Student: How does a nanobody grip a surface where greasy aromatic rings lie among charged side chains? The target is an immunoglobulin V-set domain-containing protein from Sparus aurata.

Target: LTALIHELFLPLGVGCEELSPDKNEESSLEDSTVTLSYTYSKQADSNDHFFWYQQYPGKPPEFLLYISGLNVTRPAESLKSDTKFSTKLSEEKRGVILQISSAAVTDSVVYYCAVSDFNSHDTENQIR

Starting nanobody: EVQLVESGGGLVQAGGSLRLSCVASGITGELVNMAWYRQPPGNERDWVATILFEDTKYADSVKGRFTVSRDNAKNTLYLQMNSLEPEDTATYYCWDELLKIWGQGTLVTVSS

Here is the predicted structure of the unmutated complex.
């Protein structure tokens, strides 16, 4: 019995001044767990809110997962019972991590992480 | 292509009410982190209200009078504006914090 193994590539989207992808893309074998990460410019705290998106070619980005600077997570409604995607902060709270289990060809799309500060007027006043 | 389109603006007398809508098109999935801003004539754009999931925040000048809400089934963000004052006169914009896009704006004029 011959197993067919495909190498998959998962690009990470361009970051912002405060949040940068650790690599431009990750590689993985089919059926493995893939770890994608961004690095935050500071140690995350209660004012920080991170959002993972997935974007298929020619389609708008779609929200996947939320994680706060306090490590509280919430999946998109469509993924409430889904265990394929999970997210966590690194031990020092400078890394924002997405894990994709059982990687498939359909997962070879672009992933973004975004950050916002819900509790600060100064941050919101600088949004353009 | 993702677009935000505001509607519901118009001329209203002081003390009156208006409900603004912001319809998001080209979006798959839910509206998560959205805001309303306003730009009075000749002035800078000011923050009005934000909604993140079920949590809301308001500028002090509108607390108790304005309510932000959304209907994800319709991909629509709302701003209910009550007890309007002439100082509320502005072009109102909706903002998607996650996609970093603005709507086109809807003008609200409050007359005395």

Tutor: It has to cover the rings without burying polar groups that lack a partner. The target's strands present F51, Y53, F63, Y66 and R74, and its loops add E77, D117 and F118. Numbering runs sequentially along each chain, not by an antibody scheme. Every structure and outcome here is computed, not measured.

Student: The starting nanobody is our template, meaning the best design so far. Its T28, in CDR1, grazes the target's P60 and E62. Would T28I be a gain or a loss?

Tutor: Neither, by prediction. Isoleucine rests more fully against both, but extra contact at this rim apparently adds little. The template stays.

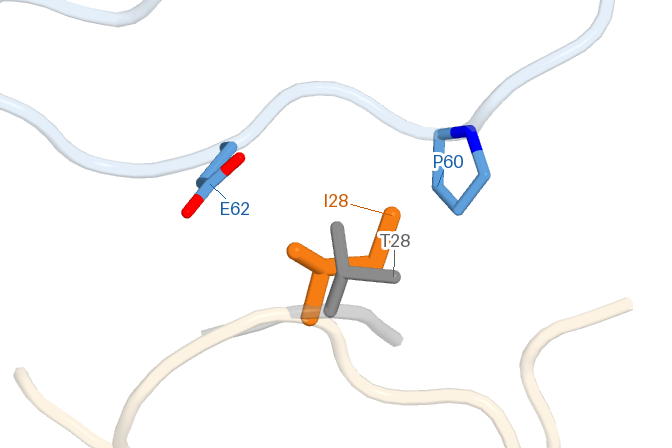
T28I beside target P60 and E62, with the old side chain gray, the new one orange and target residues blue. In every panel, a dashed line is a polar contact in that particular model; the description keeps to bonds found in a majority of the models.

Student: The binder's L98, in CDR3, lies against target F51 and Y53. How does L98I rank against the template?

Tutor: They look equivalent in the model, so the template is unchanged. Isoleucine meets the same rings, which seem to accept either branching pattern.

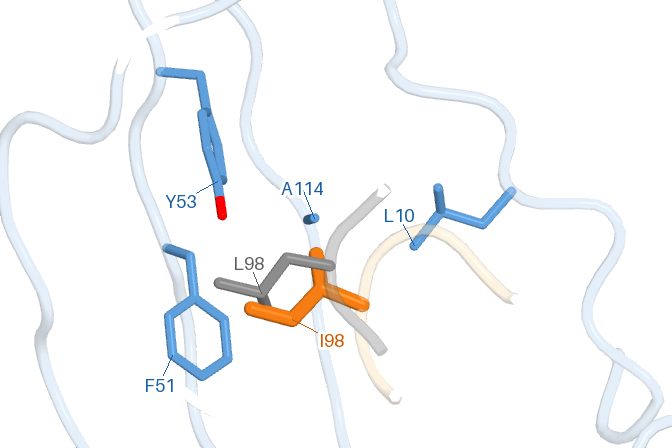
L98I with target F51, Y53 and A114.

Student: In CDR2, F53 contacts target F63, Y66 and R74, while E54 forms a salt bridge with R74. With F53I+E54Y, would binding get stronger?

Tutor: No, it is predicted to weaken. The variant has no reliable pose. Losing both a ring and a charge beside R74 may be costly, but I can't separate the two.

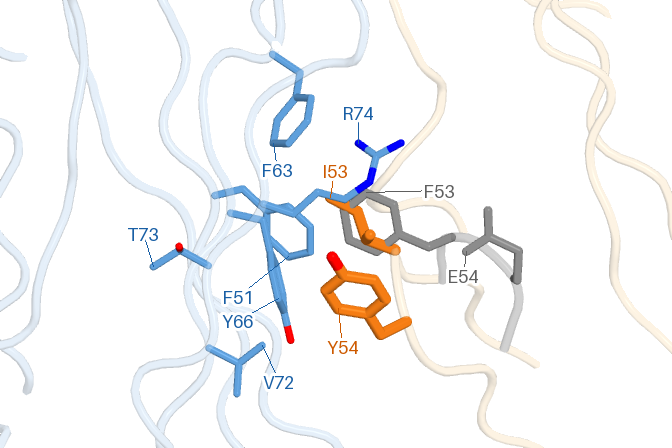
F53I+E54Y near target F63, Y66 and R74.

Student: The binder's I27 in CDR1 has no steady contact, and L52 in CDR2 nestles among target H49, F51 and F118. Is I27T+L52F a gain or a loss?

Tutor: A predicted loss, with no dependable placement. Phenylalanine might crowd the leucine's niche, or threonine might unsettle CDR1.

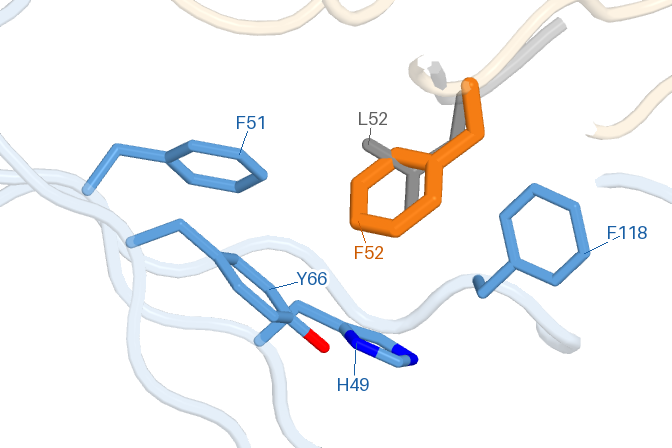
L52F among target H49, F51, Y66 and F118.

Student: Both L52 and L98 of the binder touch target F51, from different loops. Which binds more strongly, L52I+L98Y or the template?

Tutor: The template, by a wide predicted margin. The model can't place the variant with confidence. Moving a branch and adding a large ring could each spoil the fit around F51.

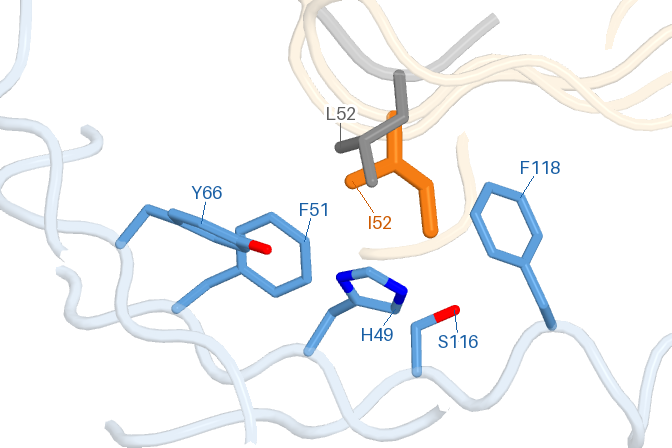
L52I with target H49, F51 and F118.

Student: CDR2's D55 leans on target F118, and K57 on F118 and N119. Would D55P+K57A strengthen binding?

Tutor: No, it is expected to weaken sharply, and the pose is uncertain. Proline restricts the backbone and alanine removes most of lysine's reach, so either could loosen the hold on that target loop.

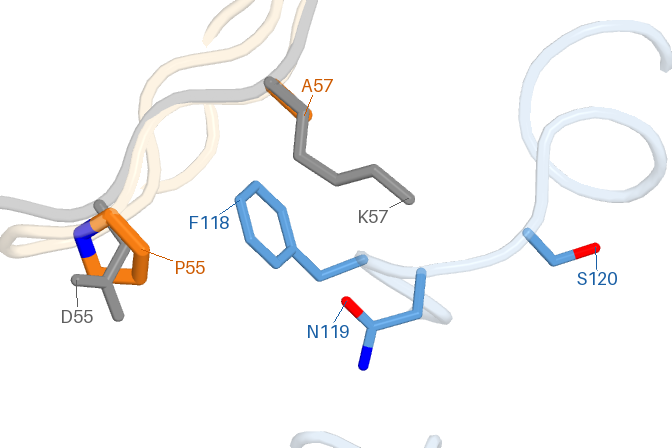
D55P+K57A, laid onto the earlier design's pose, near target F118, N119 and S120.

Student: V32 in CDR1 sits against target F51 and F63, and binder E54 pairs with R74. Is V32I+E54Y a gain or a loss?

Tutor: A computed loss, without a trustworthy pose. Both trials containing E54Y fare worse, which casts suspicion on removing the salt bridge, though the larger isoleucine could also interfere.

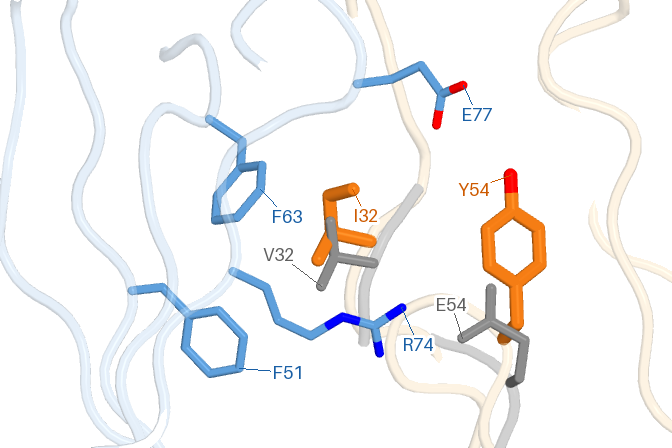
V32I+E54Y with target F51, F63, R74 and E77.

Student: CDR1's E30 touches target F63 and E77 and hydrogen-bonds to the E77 backbone. CDR3's L99 rests on target P61. Where does E30M+L99I rank?

Tutor: Below the template in predicted binding, with no clear docking arrangement. Methionine is a poor substitute for glutamate in a hydrogen bond, but the reshaped side chain at 99 may matter too.

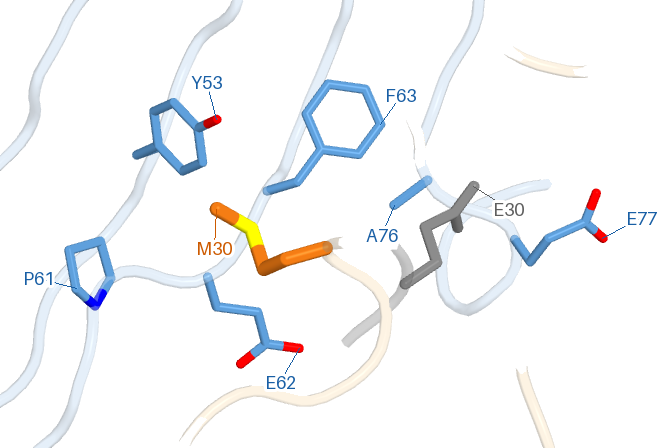
E30M, laid onto the earlier design's pose, near target F63, A76 and E77.

Student: N33 in CDR1 hydrogen-bonds to target S116. If the binder carried N33L, would it bind more strongly?

Tutor: Yes, the model says so, and N33L becomes the template. Leucine meets target F51 and F118, while binder W47 and T50 gain hydrogen bonds to target H121. Covering those rings is probably worth more than the bond to serine.

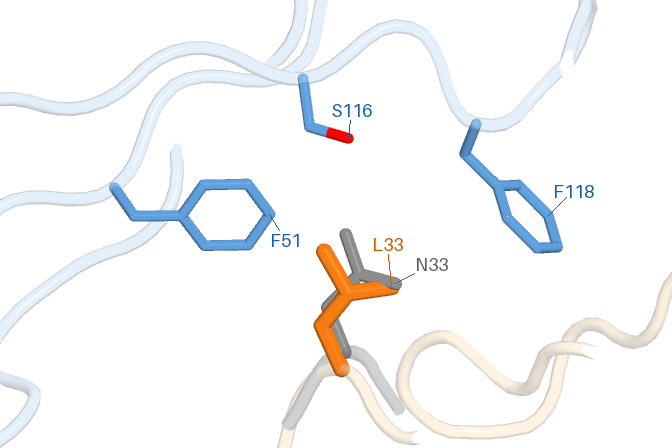
N33L with target F51, S116 and F118.

Student: In CDR3, E97 touches target I127, and L98 lies on F51 and Y53. Is E97K+L98I a gain or a loss?

Tutor: A predicted gain, and both enter the template. K97 forms a salt bridge with target D117, while I98 keeps the same rings. The pose shifts, giving up the hydrogen bonds to H121 and bringing binder E54 near the like-charged target E77. Since L98I alone is neutral on the earlier template, the charge reversal is the likelier cause, though the two may cooperate.

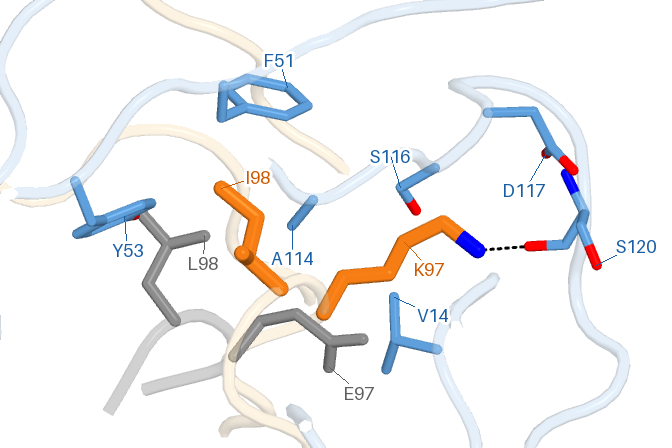
E97K+L98I with target F51, Y53 and D117.

Student: Binder E30 still touches F63 and bonds to the backbone of target E77, but it also sits near that residue's negative charge. How does E30F compare with the template?

Tutor: The template is predicted to bind more strongly. Phenylalanine only brushes F63 and loses E77 altogether. The hydrogen bond and snug contact seem to outweigh the repulsion, consistent with the trial containing E30M.

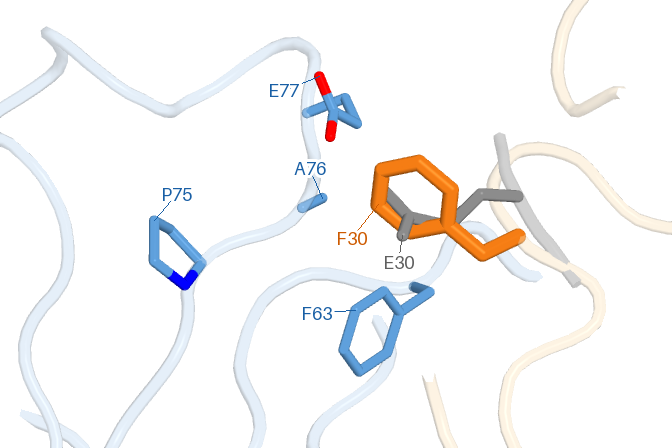
E30F near target F63 and E77.

Student: In this template, binder L33 rests on target F51. Would L33Y strengthen binding?

Tutor: No, predicted binding falls steeply. Tyrosine reaches F51, S116 and F118, and binder Y37 picks up target D122, but the K97 salt bridge to D117 disappears. The bulkier ring may push the interface out of register, so more contacts need not mean a better fit.

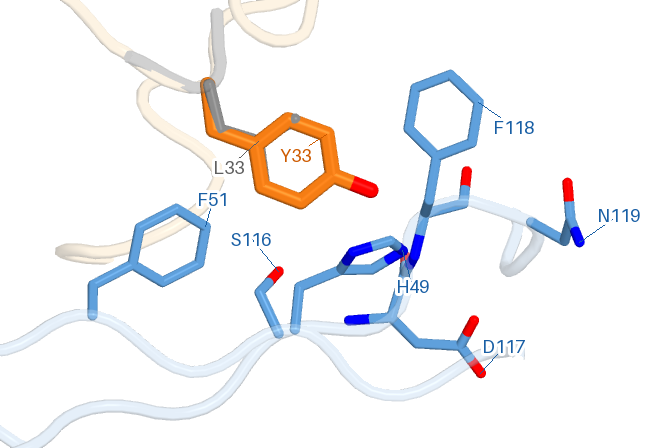
L33Y with target F51, S116, D117 and F118.

Student: Binder T28 now lies against target E62. Is T28Y a gain or a loss?

Tutor: Neither, as modelled, and we keep threonine. Tyrosine merely skims P60, while binder L99 gains contact with target Y53. As with isoleucine, this edge position seems tolerant.

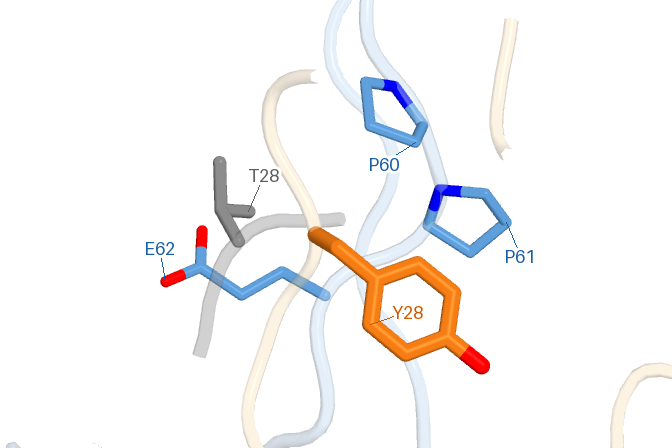
T28Y beside target P60, P61 and E62.

Student: Binder L52 contacts target H49, F51 and F118, and its neighbour F53 contacts F63, Y66 and R74. Rank the swap L52F+F53L against the template.

Tutor: The template is far ahead in the prediction. F52 trades H49 for Y66, and L53 loses F63. Binder L33 also leaves F51, and D55 leaves F118, although E30 gains a salt bridge to R74. The composition is identical, so where each shape sits appears to matter.

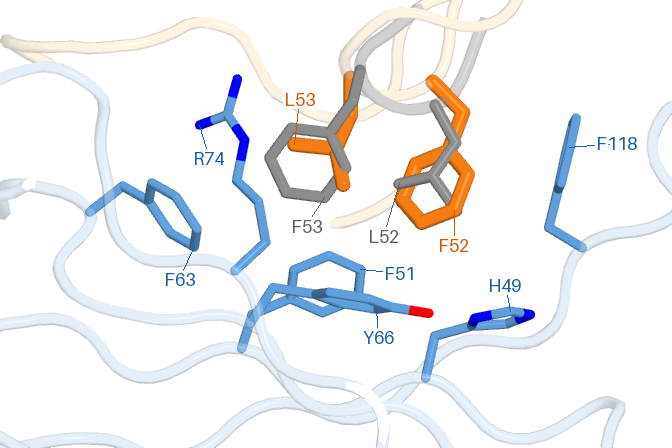
L52F+F53L among target H49, F51, F63, Y66, R74 and F118.

Student: In CDR3, K97 pairs with target D117, and K100 lightly touches L12 and Q126. Would K97H+K100R make binding stronger?

Tutor: No, it is computed to be much weaker. H97 hydrogen-bonds to target S116, while R100 bonds to the backbone of F9 and L10 and lies along L10 and L12. Histidine is shorter and mostly uncharged, so the lost salt bridge is a plausible cause, but arginine's part isn't isolated.

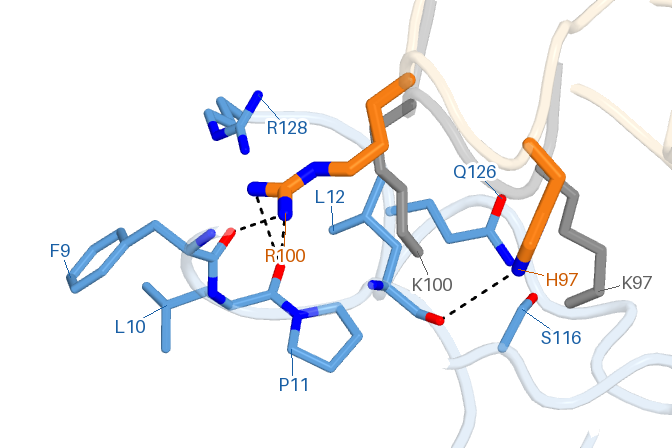
K97H+K100R with target F9, L10, L12 and S116.

Student: In CDR1, G26 hardly reaches target P60, and V32 sits on F51 and F63. Is G26F+V32P a gain or a loss?

Tutor: A predicted gain, so both join the template. F26 and P32 make much the same contacts as before, which doesn't explain the result. Elsewhere, binder T28 hydrogen-bonds to target E62, L99 meets Y53, and like-charge approaches to E77 and R74 ease. Replacing glycine and adding proline could each stiffen the loop in a useful shape.

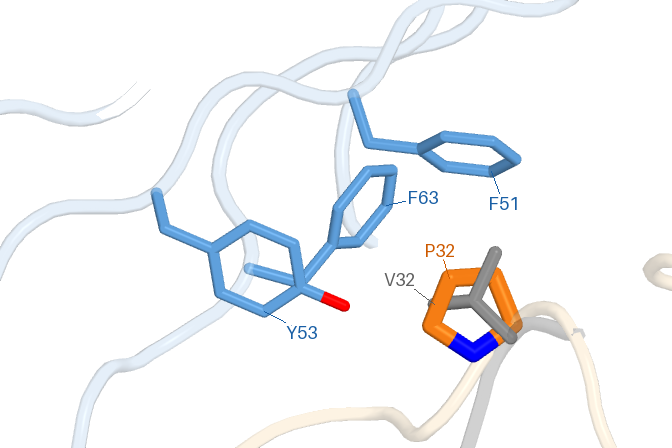
V32P with target F51, Y53 and F63.

Student: Binder D55 leans on target F118. How does D55A rank against the template?

Tutor: They look equivalent by prediction, so aspartate stays. Alanine still touches F118, suggesting that the carboxylate is dispensable. That hints that the trouble with D55P+K57A lies in the proline or the missing lysine.

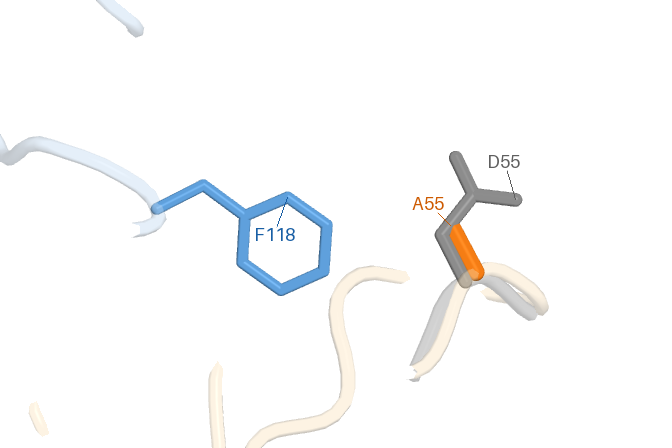
D55A beside target F118.

Student: Which design comes out best overall?

Tutor: The one carrying G26F+V32P+N33L+E97K+L98I. It is predicted to bind far better than the start, with a confidently modelled interface.

Final nanobody: EVQLVESGGGLVQAGGSLRLSCVASFITGELPLMAWYRQPPGNERDWVATILFEDTKYADSVKGRFTVSRDNAKNTLYLQMNSLEPEDTATYYCWDKILKIWGQGTLVTVSS

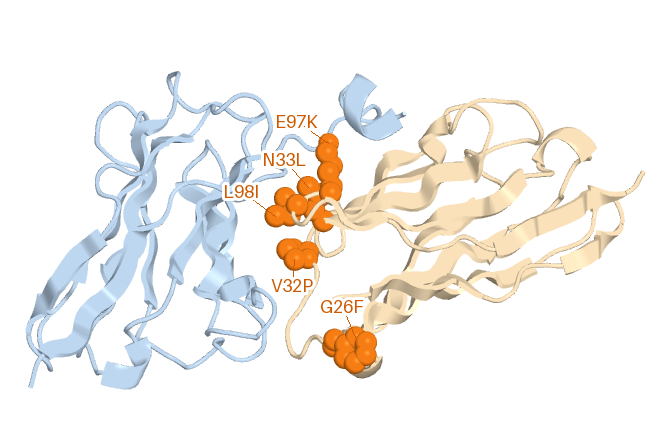
The final complex, with the target pale blue, the binder pale orange and side chains that differ from the start as orange spheres.

Student: So what does this target want from a binder?

Tutor: The predictions favor closely fitted, nonpolar side chains over its aromatic patch. Binder P32, L33, L52 and I98 surround target F51, with leucine serving equally at 98 on the starting template. Binder F53 spans target F63, Y66 and R74, while T50, L52 and K57 hold F118.

Around that core, they favor polar groups with partners: lysine at 97 for target D117, glutamate at 54 for R74, and glutamate at 30 for the E77 backbone. Positions 28 and 55 tolerate some change without improving.

They disfavor tyrosine at 33 and phenylalanine at 30. On the less certain evidence of paired substitutions, they also argue against reshaping 52 and 53, enlarging 98, combining proline at 55 with alanine at 57, and giving up either salt bridge.